# Fitting a Small Helical Protein to a Greasy Groove with a Polar Rim

The target is a surface antigen domain-containing protein from Paraburkholderia. Its binding site poses a mixed chemical problem: leucine, valine, methionine and aromatic side chains offer a nonpolar surface, while arginine, lysine, histidine and exposed backbone groups ask for polar partners. A binder must serve both. Every structure here was predicted and every binding verdict computed from those predicted interfaces; nothing was measured.

Target sequence: MLKSPRILSGLAAAFLLSAGSAAQAANLGFLNDTPASWMTPADYKSLASAVRDSIANKSDGETSNWNNDGLRNPVKMEATITPNKTQKDGDKTCRDSEVVVTAKGQSMTLRPQFCRVGSGAWVYQKKH

Starting binder sequence: GEEEEVVELLREFKRNGNAELIFVVQGLDEDVVIRIAREALSKGLSKEERFEYLRDELEEHMANKLFQ

A model of the two together, with the target as the first chain:
């Protein structure tokens, strides 16, 4: 009987949205057979800051290194961050970043795109 | 029914050596993972195309979480 305690345990926000919430959560416990959480909010903020710094300051093909040392996550994480595909269309400039994050011998590759108009702020381009 | 199909898709995804994407799945909210898995099942894709779709969508949602 795994449904009821798990559904209720994280519920401050879900309590406010209780109307229409589906009772049919999938049992995904088999995905949690590895140790502790992988990215904390501090990790997310630090990595995102490093990626934005790379987009602002690094040339296409220029790789930066990031890690989560000092962020109090027992899972050690590292990343490489490489801008590429800088393109101009009139006043608009767009750049991709290839971000390869590695932890515990596993990796993911993220390819965010950022655009700016003139010398304005770099804005992340959501694709979905 | 649909819950079992989602669980089975994700079990098979893990079993087929997609262990490097467990990192991504654990970084996303469970309901996001379930919605992506349902979307993957709703398409008329081959098995290999379905895994590629699942991988691409999970990585894109992780990018949205990080950079939005």

The starting binder had four helices. Its fourth placed Phe67 against the target's Ala48, Val51, Leu110, Pro112, Phe114 and Tyr124, while its second set Phe23 against the target's Trp38 and Met108. Each candidate below was compared with the incumbent, the best design so far.

## 1. E30F

E30F, in the binder's third helix, left predicted affinity essentially unchanged, so the incumbent stayed. Glu30 had packed against the target's Leu28; Phe30 packed against its Asn32 instead. A large aromatic ring probably gained little beside a polar asparagine.

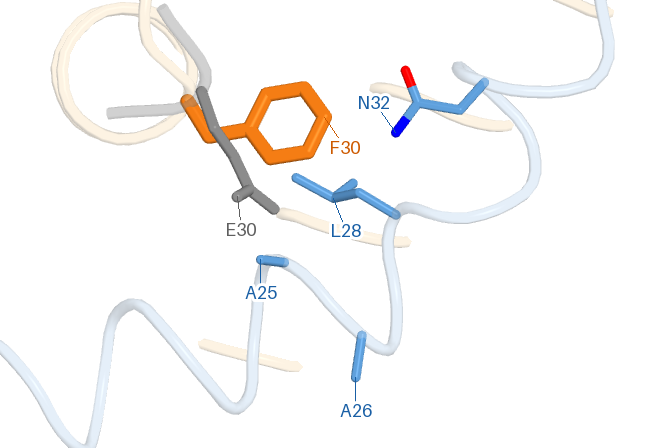
Close-up of E30F, with the old side chain in gray, the new one in orange and the target's Ala25, Ala26, Leu28 and Asn32 in blue. Throughout, dashed lines are the polar contacts of just the one model drawn; only those that persist from model to model count as bonds in the text.

## 2. E20N, N64V and F67S

With E20N in the second helix and N64V and F67S in the fourth, predicted affinity decreased sharply, and the incumbent stayed. Glu20 had only grazed the target's Ser107. Asn64 had hydrogen-bonded to Tyr124, and Phe67 had filled a broad nonpolar patch. The new pose was too uncertain to read contacts from. Serine is probably too small and polar to replace phenylalanine, but the three mutations were not separated.

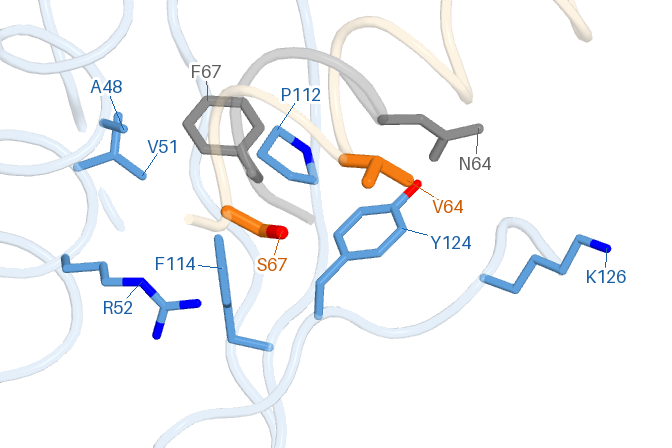
Close-up of N64V and F67S beside the target's Ala48, Val51, Arg52, Pro112, Phe114, Tyr124 and Lys126.

## 3. R11K, N64R and Q68F

This candidate combined R11K in the first helix, N64R in the fourth and Q68F in the tail; predicted affinity decreased and the incumbent was kept. Arg11 had packed against the target's Phe30, while Asn64 and Gln68 had both touched Tyr124 and Lys126. No reliable new pose emerged. Arginine near Lys126 may have brought unwelcome like charge, though no single mutation can be blamed.

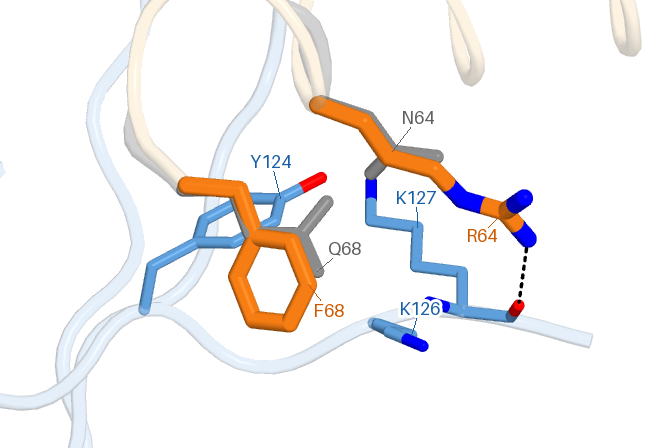
Close-up of N64R and Q68F beside the target's Tyr124, Lys126 and Lys127.

## 4. Q26N, E59K and A63I

Predicted affinity increased when Q26N in the second helix joined E59K and A63I in the fourth, and this candidate became the incumbent. Gln26 had hydrogen-bonded to the target's Thr34 and the backbone of Leu31; Asn26 packed against Trp38 instead. Lys59 gained a hydrogen bond to the backbone of Thr109, and Ile63 packed against Leu110, Pro112 and Tyr124, where Ala63 had made only slight contact. The larger nonpolar isoleucine plausibly helped, but the gain belongs to the trio.

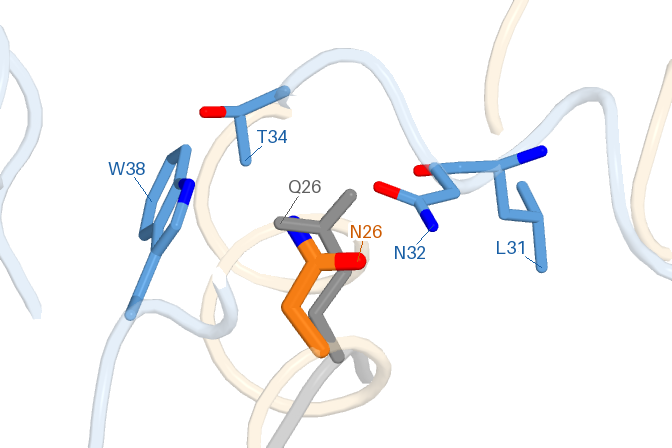
Close-up of Q26N beside the target's Leu31, Asn32, Thr34 and Trp38.

## 5. V25L

V25L, a single mutation in the second helix, increased predicted affinity and was carried forward. Curiously, Val25 had packed against the target's Leu31, whereas Leu25 made only slight contact with it. The contacts therefore do not explain the gain.

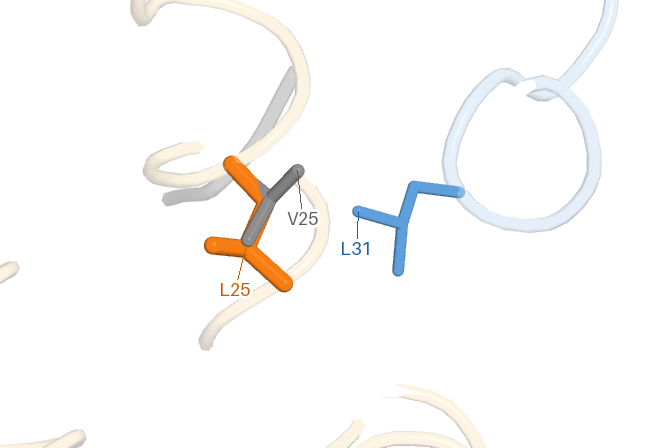
Close-up of V25L beside the target's Leu31.

## 6. A19P, I63L and N64D

A19P, in the loop before the second helix, was tried with I63L and N64D in the fourth; predicted affinity decreased, leaving the incumbent in place. Pro19 still packed against the target's Gln106, and Leu63 kept all of Ile63's contacts. Asp64 held the hydrogen bond to Tyr124 and added a salt bridge with Lys126, as opposite charges can. Elsewhere, Met62 lost Met39 and Gln68 lost Lys126, but these small changes do not settle the cause.

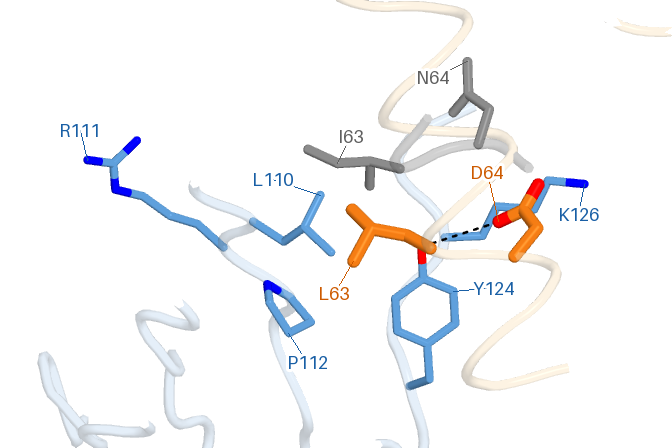
Close-up of I63L and N64D beside the target's Leu110, Arg111, Pro112, Tyr124 and Lys126.

## 7. E3I

Changing only the first helix, E3I decreased predicted affinity and was not adopted. Glu3 had packed against the target's Ala25; Ile3 packed against Gln24. A nonpolar side chain beside polar glutamine is perhaps a poor match. Leu66, far away in sequence, also lost its contact with Ala48.

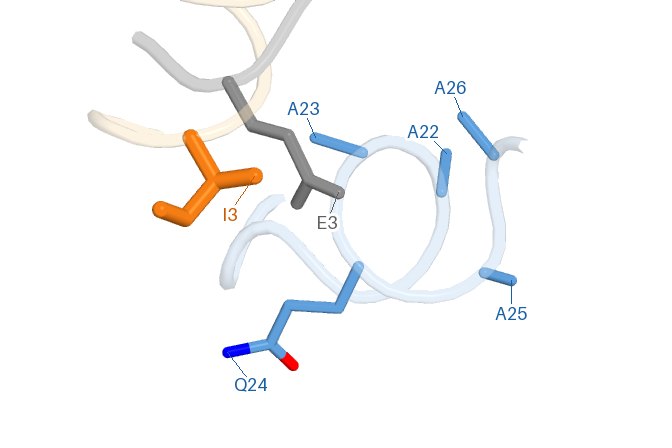
Close-up of E3I beside the target's Ala22, Ala23, Gln24, Ala25 and Ala26.

## 8. A19P

Tested alone, A19P decreased predicted affinity, so the incumbent again stayed. Ala19 had packed against the target's Gln106, and Pro19 touched it only lightly, although Phe23 gained contact with Thr102. The weaker loop contact may have contributed. This result also shows that A19P could by itself have been enough to lower candidate 6.

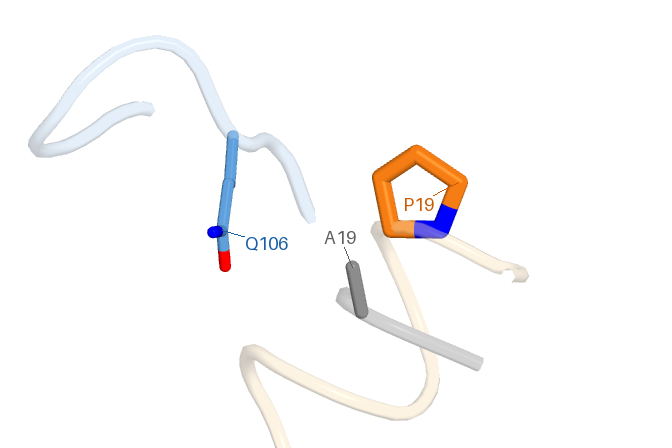
Close-up of A19P beside the target's Gln106.

## 9. A19G, E30D and F67D

For A19G in the loop, E30D in the third helix and F67D in the fourth, predicted affinity decreased sharply; the incumbent stayed. Gly19 formed a hydrogen bond to Gln106 through its backbone, and Asp30 moved from the target's Leu28 to Leu31. Asp67 formed a salt bridge with Arg52 but kept only Tyr124 from Phe67's packing, losing Ala48, Val51, Pro112 and Phe114. A charged side chain is likely a poor substitute on that nonpolar patch, though the mutations came together.

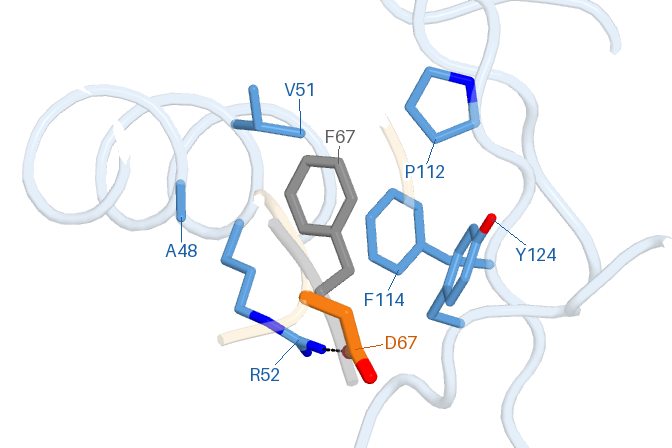
Close-up of F67D beside the target's Ala48, Val51, Arg52, Pro112, Phe114 and Tyr124.

## 10. A19P, V24I and G27V

A19P returned, now with V24I and G27V in the second helix, and predicted affinity increased, making this candidate the incumbent. Pro19 again only grazed the target's Gln106, while Ile24 kept Val24's packing against Met108. Val27 packed against Met39 and made a hydrogen bond to Ser37 through its backbone; Gly27 had made only slight contact with Tyr44. Valine's nonpolar side chain, absent in glycine, may have helped. Since A19P alone had been unfavorable, the gain depended on its new partners, which were not separated.

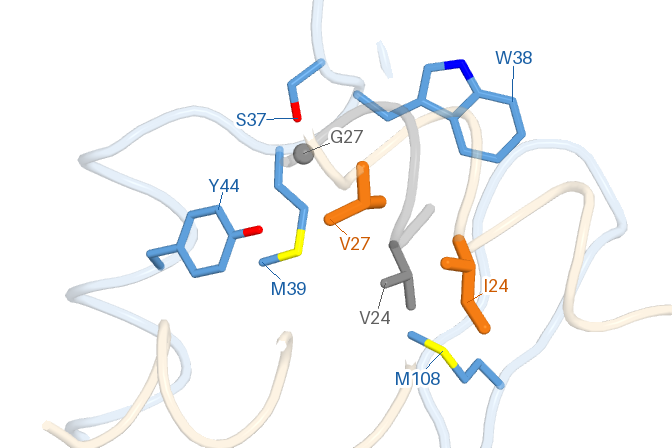
Close-up of V24I and G27V beside the target's Ser37, Trp38, Met39, Tyr44 and Met108.

## 11. E20M, N26H and E30D

The candidate with E20M and N26H in the second helix and E30D in the third showed a sharp decrease in predicted affinity, and the incumbent remained. Glu20 had hydrogen-bonded to the backbone of the target's Thr109; Met20 kept only packing against Met108. His26 lost Asn26's packing and backbone pairing with Trp38, and Asp30 lost steady contact altogether. Methionine's nonpolar side chain cannot replace glutamate's hydrogen bond, a likely part of the loss.

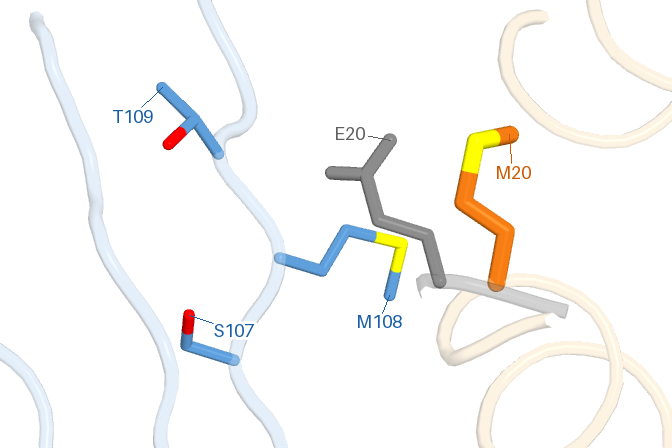
Close-up of E20M beside the target's Ser107, Met108 and Thr109.

## 12. G1S, I22T and M62I

G1S at the binder's start, I22T in the second helix and M62I in the fourth together increased predicted affinity, giving a new incumbent. Residue 1 had no steady target contact before or after. Thr22 packed against the target's Gln106 as Ile22 had, and Ile62 kept Met108 but lost Leu110. The contacts do not account for the improvement.

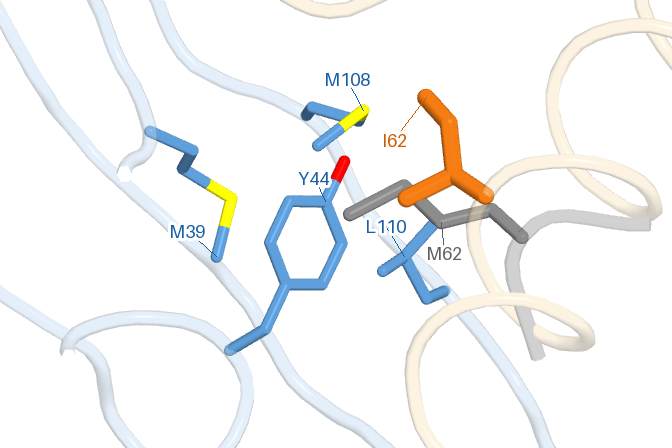
Close-up of M62I beside the target's Met39, Tyr44, Met108 and Leu110.

## 13. K59T, L66W and F67W

Three fourth-helix mutations, K59T, L66W and F67W, sharply decreased predicted affinity, and the incumbent stayed. Thr59 lost the hydrogen bond to the backbone of the target's Thr109. Trp66 reached more residues, including Met39, Val101 and Met108, while Trp67 lost Pro112 and the backbone hydrogen bond to Arg52. Extra contact did not bring a gain; the two bulkier side chains may have fitted poorly.

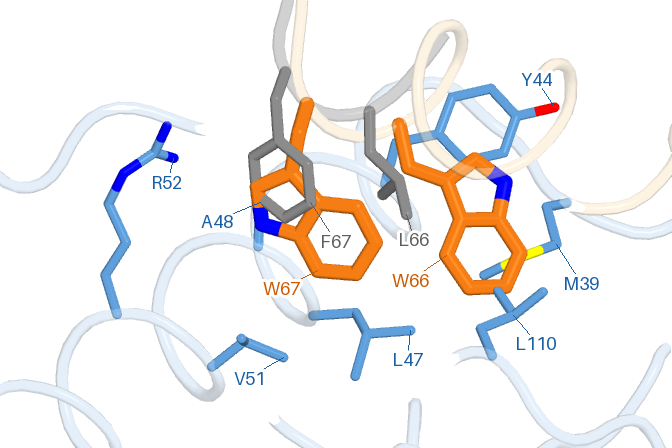
Close-up of L66W and F67W, with the old binder laid onto the new pose, beside the target's Met39, Tyr44, Leu47, Ala48, Val51, Arg52 and Leu110.

## 14. N16E, E30D and F51Y

Predicted affinity was essentially unchanged by N16E in the first helix, E30D in the third and F51Y in the fourth, so the incumbent was retained. Positions 16 and 51 had no steady target contact before or after. Asp30 gained a hydrogen bond to the target's Asn32, where Glu30 had only grazed Leu28 and Leu31. One polar contact at this edge was probably worth little.

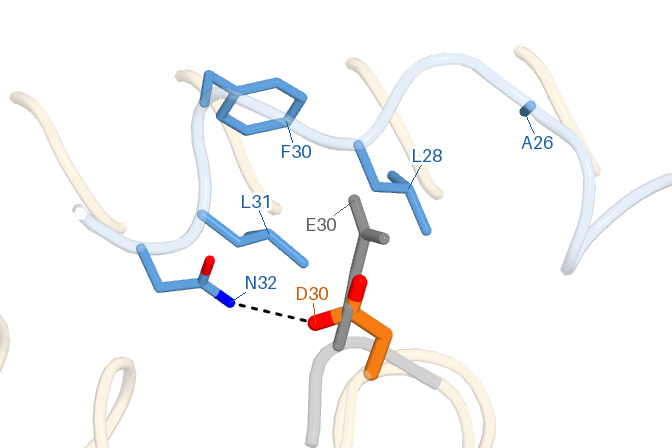
Close-up of E30D beside the target's Ala26, Leu28, Phe30, Leu31 and Asn32.

## 15. E30D, N64D and Q68N

E30D, N64D in the fourth helix and Q68N in the tail left predicted affinity about level, and the incumbent stayed. Asp64 kept the hydrogen bond to the target's Tyr124 and the packing against Lys126. Asn68 kept Tyr124 but lost Lys126, perhaps because its side chain is shorter. Asp30 packed against Leu28, and Glu60 lost hydrogen bonds to Tyr124 and the backbone of Lys127.

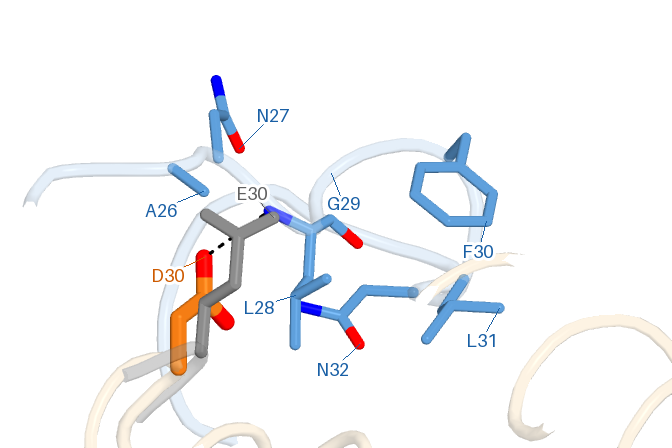
Close-up of E30D beside the target's Ala26, Asn27, Leu28, Gly29, Phe30, Leu31 and Asn32.

## 16. E30D, I34V and Q68N

With E30D and I34V in the third helix and Q68N in the tail, no clear change in predicted affinity appeared, so the incumbent was kept. Asp30 packed against the target's Leu31 and hydrogen-bonded to Asn32. Val34 gained packing against Leu28, while Asn68 again kept Tyr124 and lost Lys126. These modest gains and losses may have offset one another.

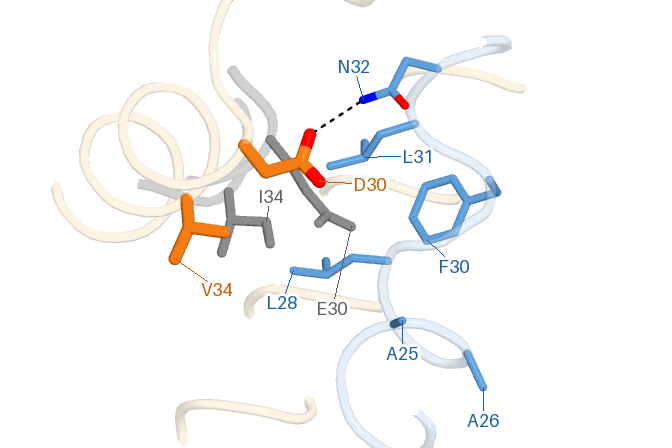
Close-up of E30D and I34V beside the target's Ala25, Ala26, Leu28, Phe30, Leu31 and Asn32.

## The final design

The incumbent from candidate 12 was the best overall, with predicted affinity far higher than the starting binder's.

Final binder sequence: SEEEEVVELLREFKRNGNPELTFILNVLDEDVVIRIAREALSKGLSKEERFEYLRDELKEHIINKLFQ

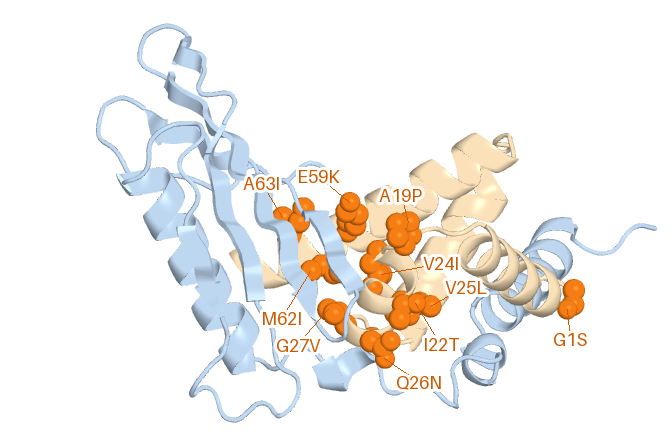
The whole final complex, with the target in pale blue, the binder in pale orange and the side chains that differ from the start as orange spheres.

## What this target wants from a binder

The predictions favor a fourth helix that presents nonpolar side chains to the groove and polar ones to its rim. Phe67 is the broadest anchor there, touching the target's Ala48, Val51, Pro112, Phe114 and Tyr124. Serine, aspartate and tryptophan at 67 all appeared in sharply weaker candidates, though always with other mutations. Keeping Leu66 and Ile63 beside it is sensible, as is Lys59 for the backbone of Thr109. At 64, asparagine is a sound choice and aspartate may be tolerated; valine and arginine appeared only in weaker groups.

In the second helix, the predictions favor Phe23 over the target's Trp38 and Met108, Glu20 for the backbone of Thr109, and Asn26 beside Trp38. Leu25 helped on its own, for reasons the contacts do not show. Val27 belongs to a favorable group, as does Pro19, which was unfavorable alone: a mutation's value can depend on its partners.

The third helix's edge looks forgiving. Phenylalanine at 30 changed little, as did aspartate in three mixed candidates, so effort is better spent elsewhere. What to avoid is isoleucine at position 3, polar or charged replacements for Phe67, and added bulk at 66 and 67 together.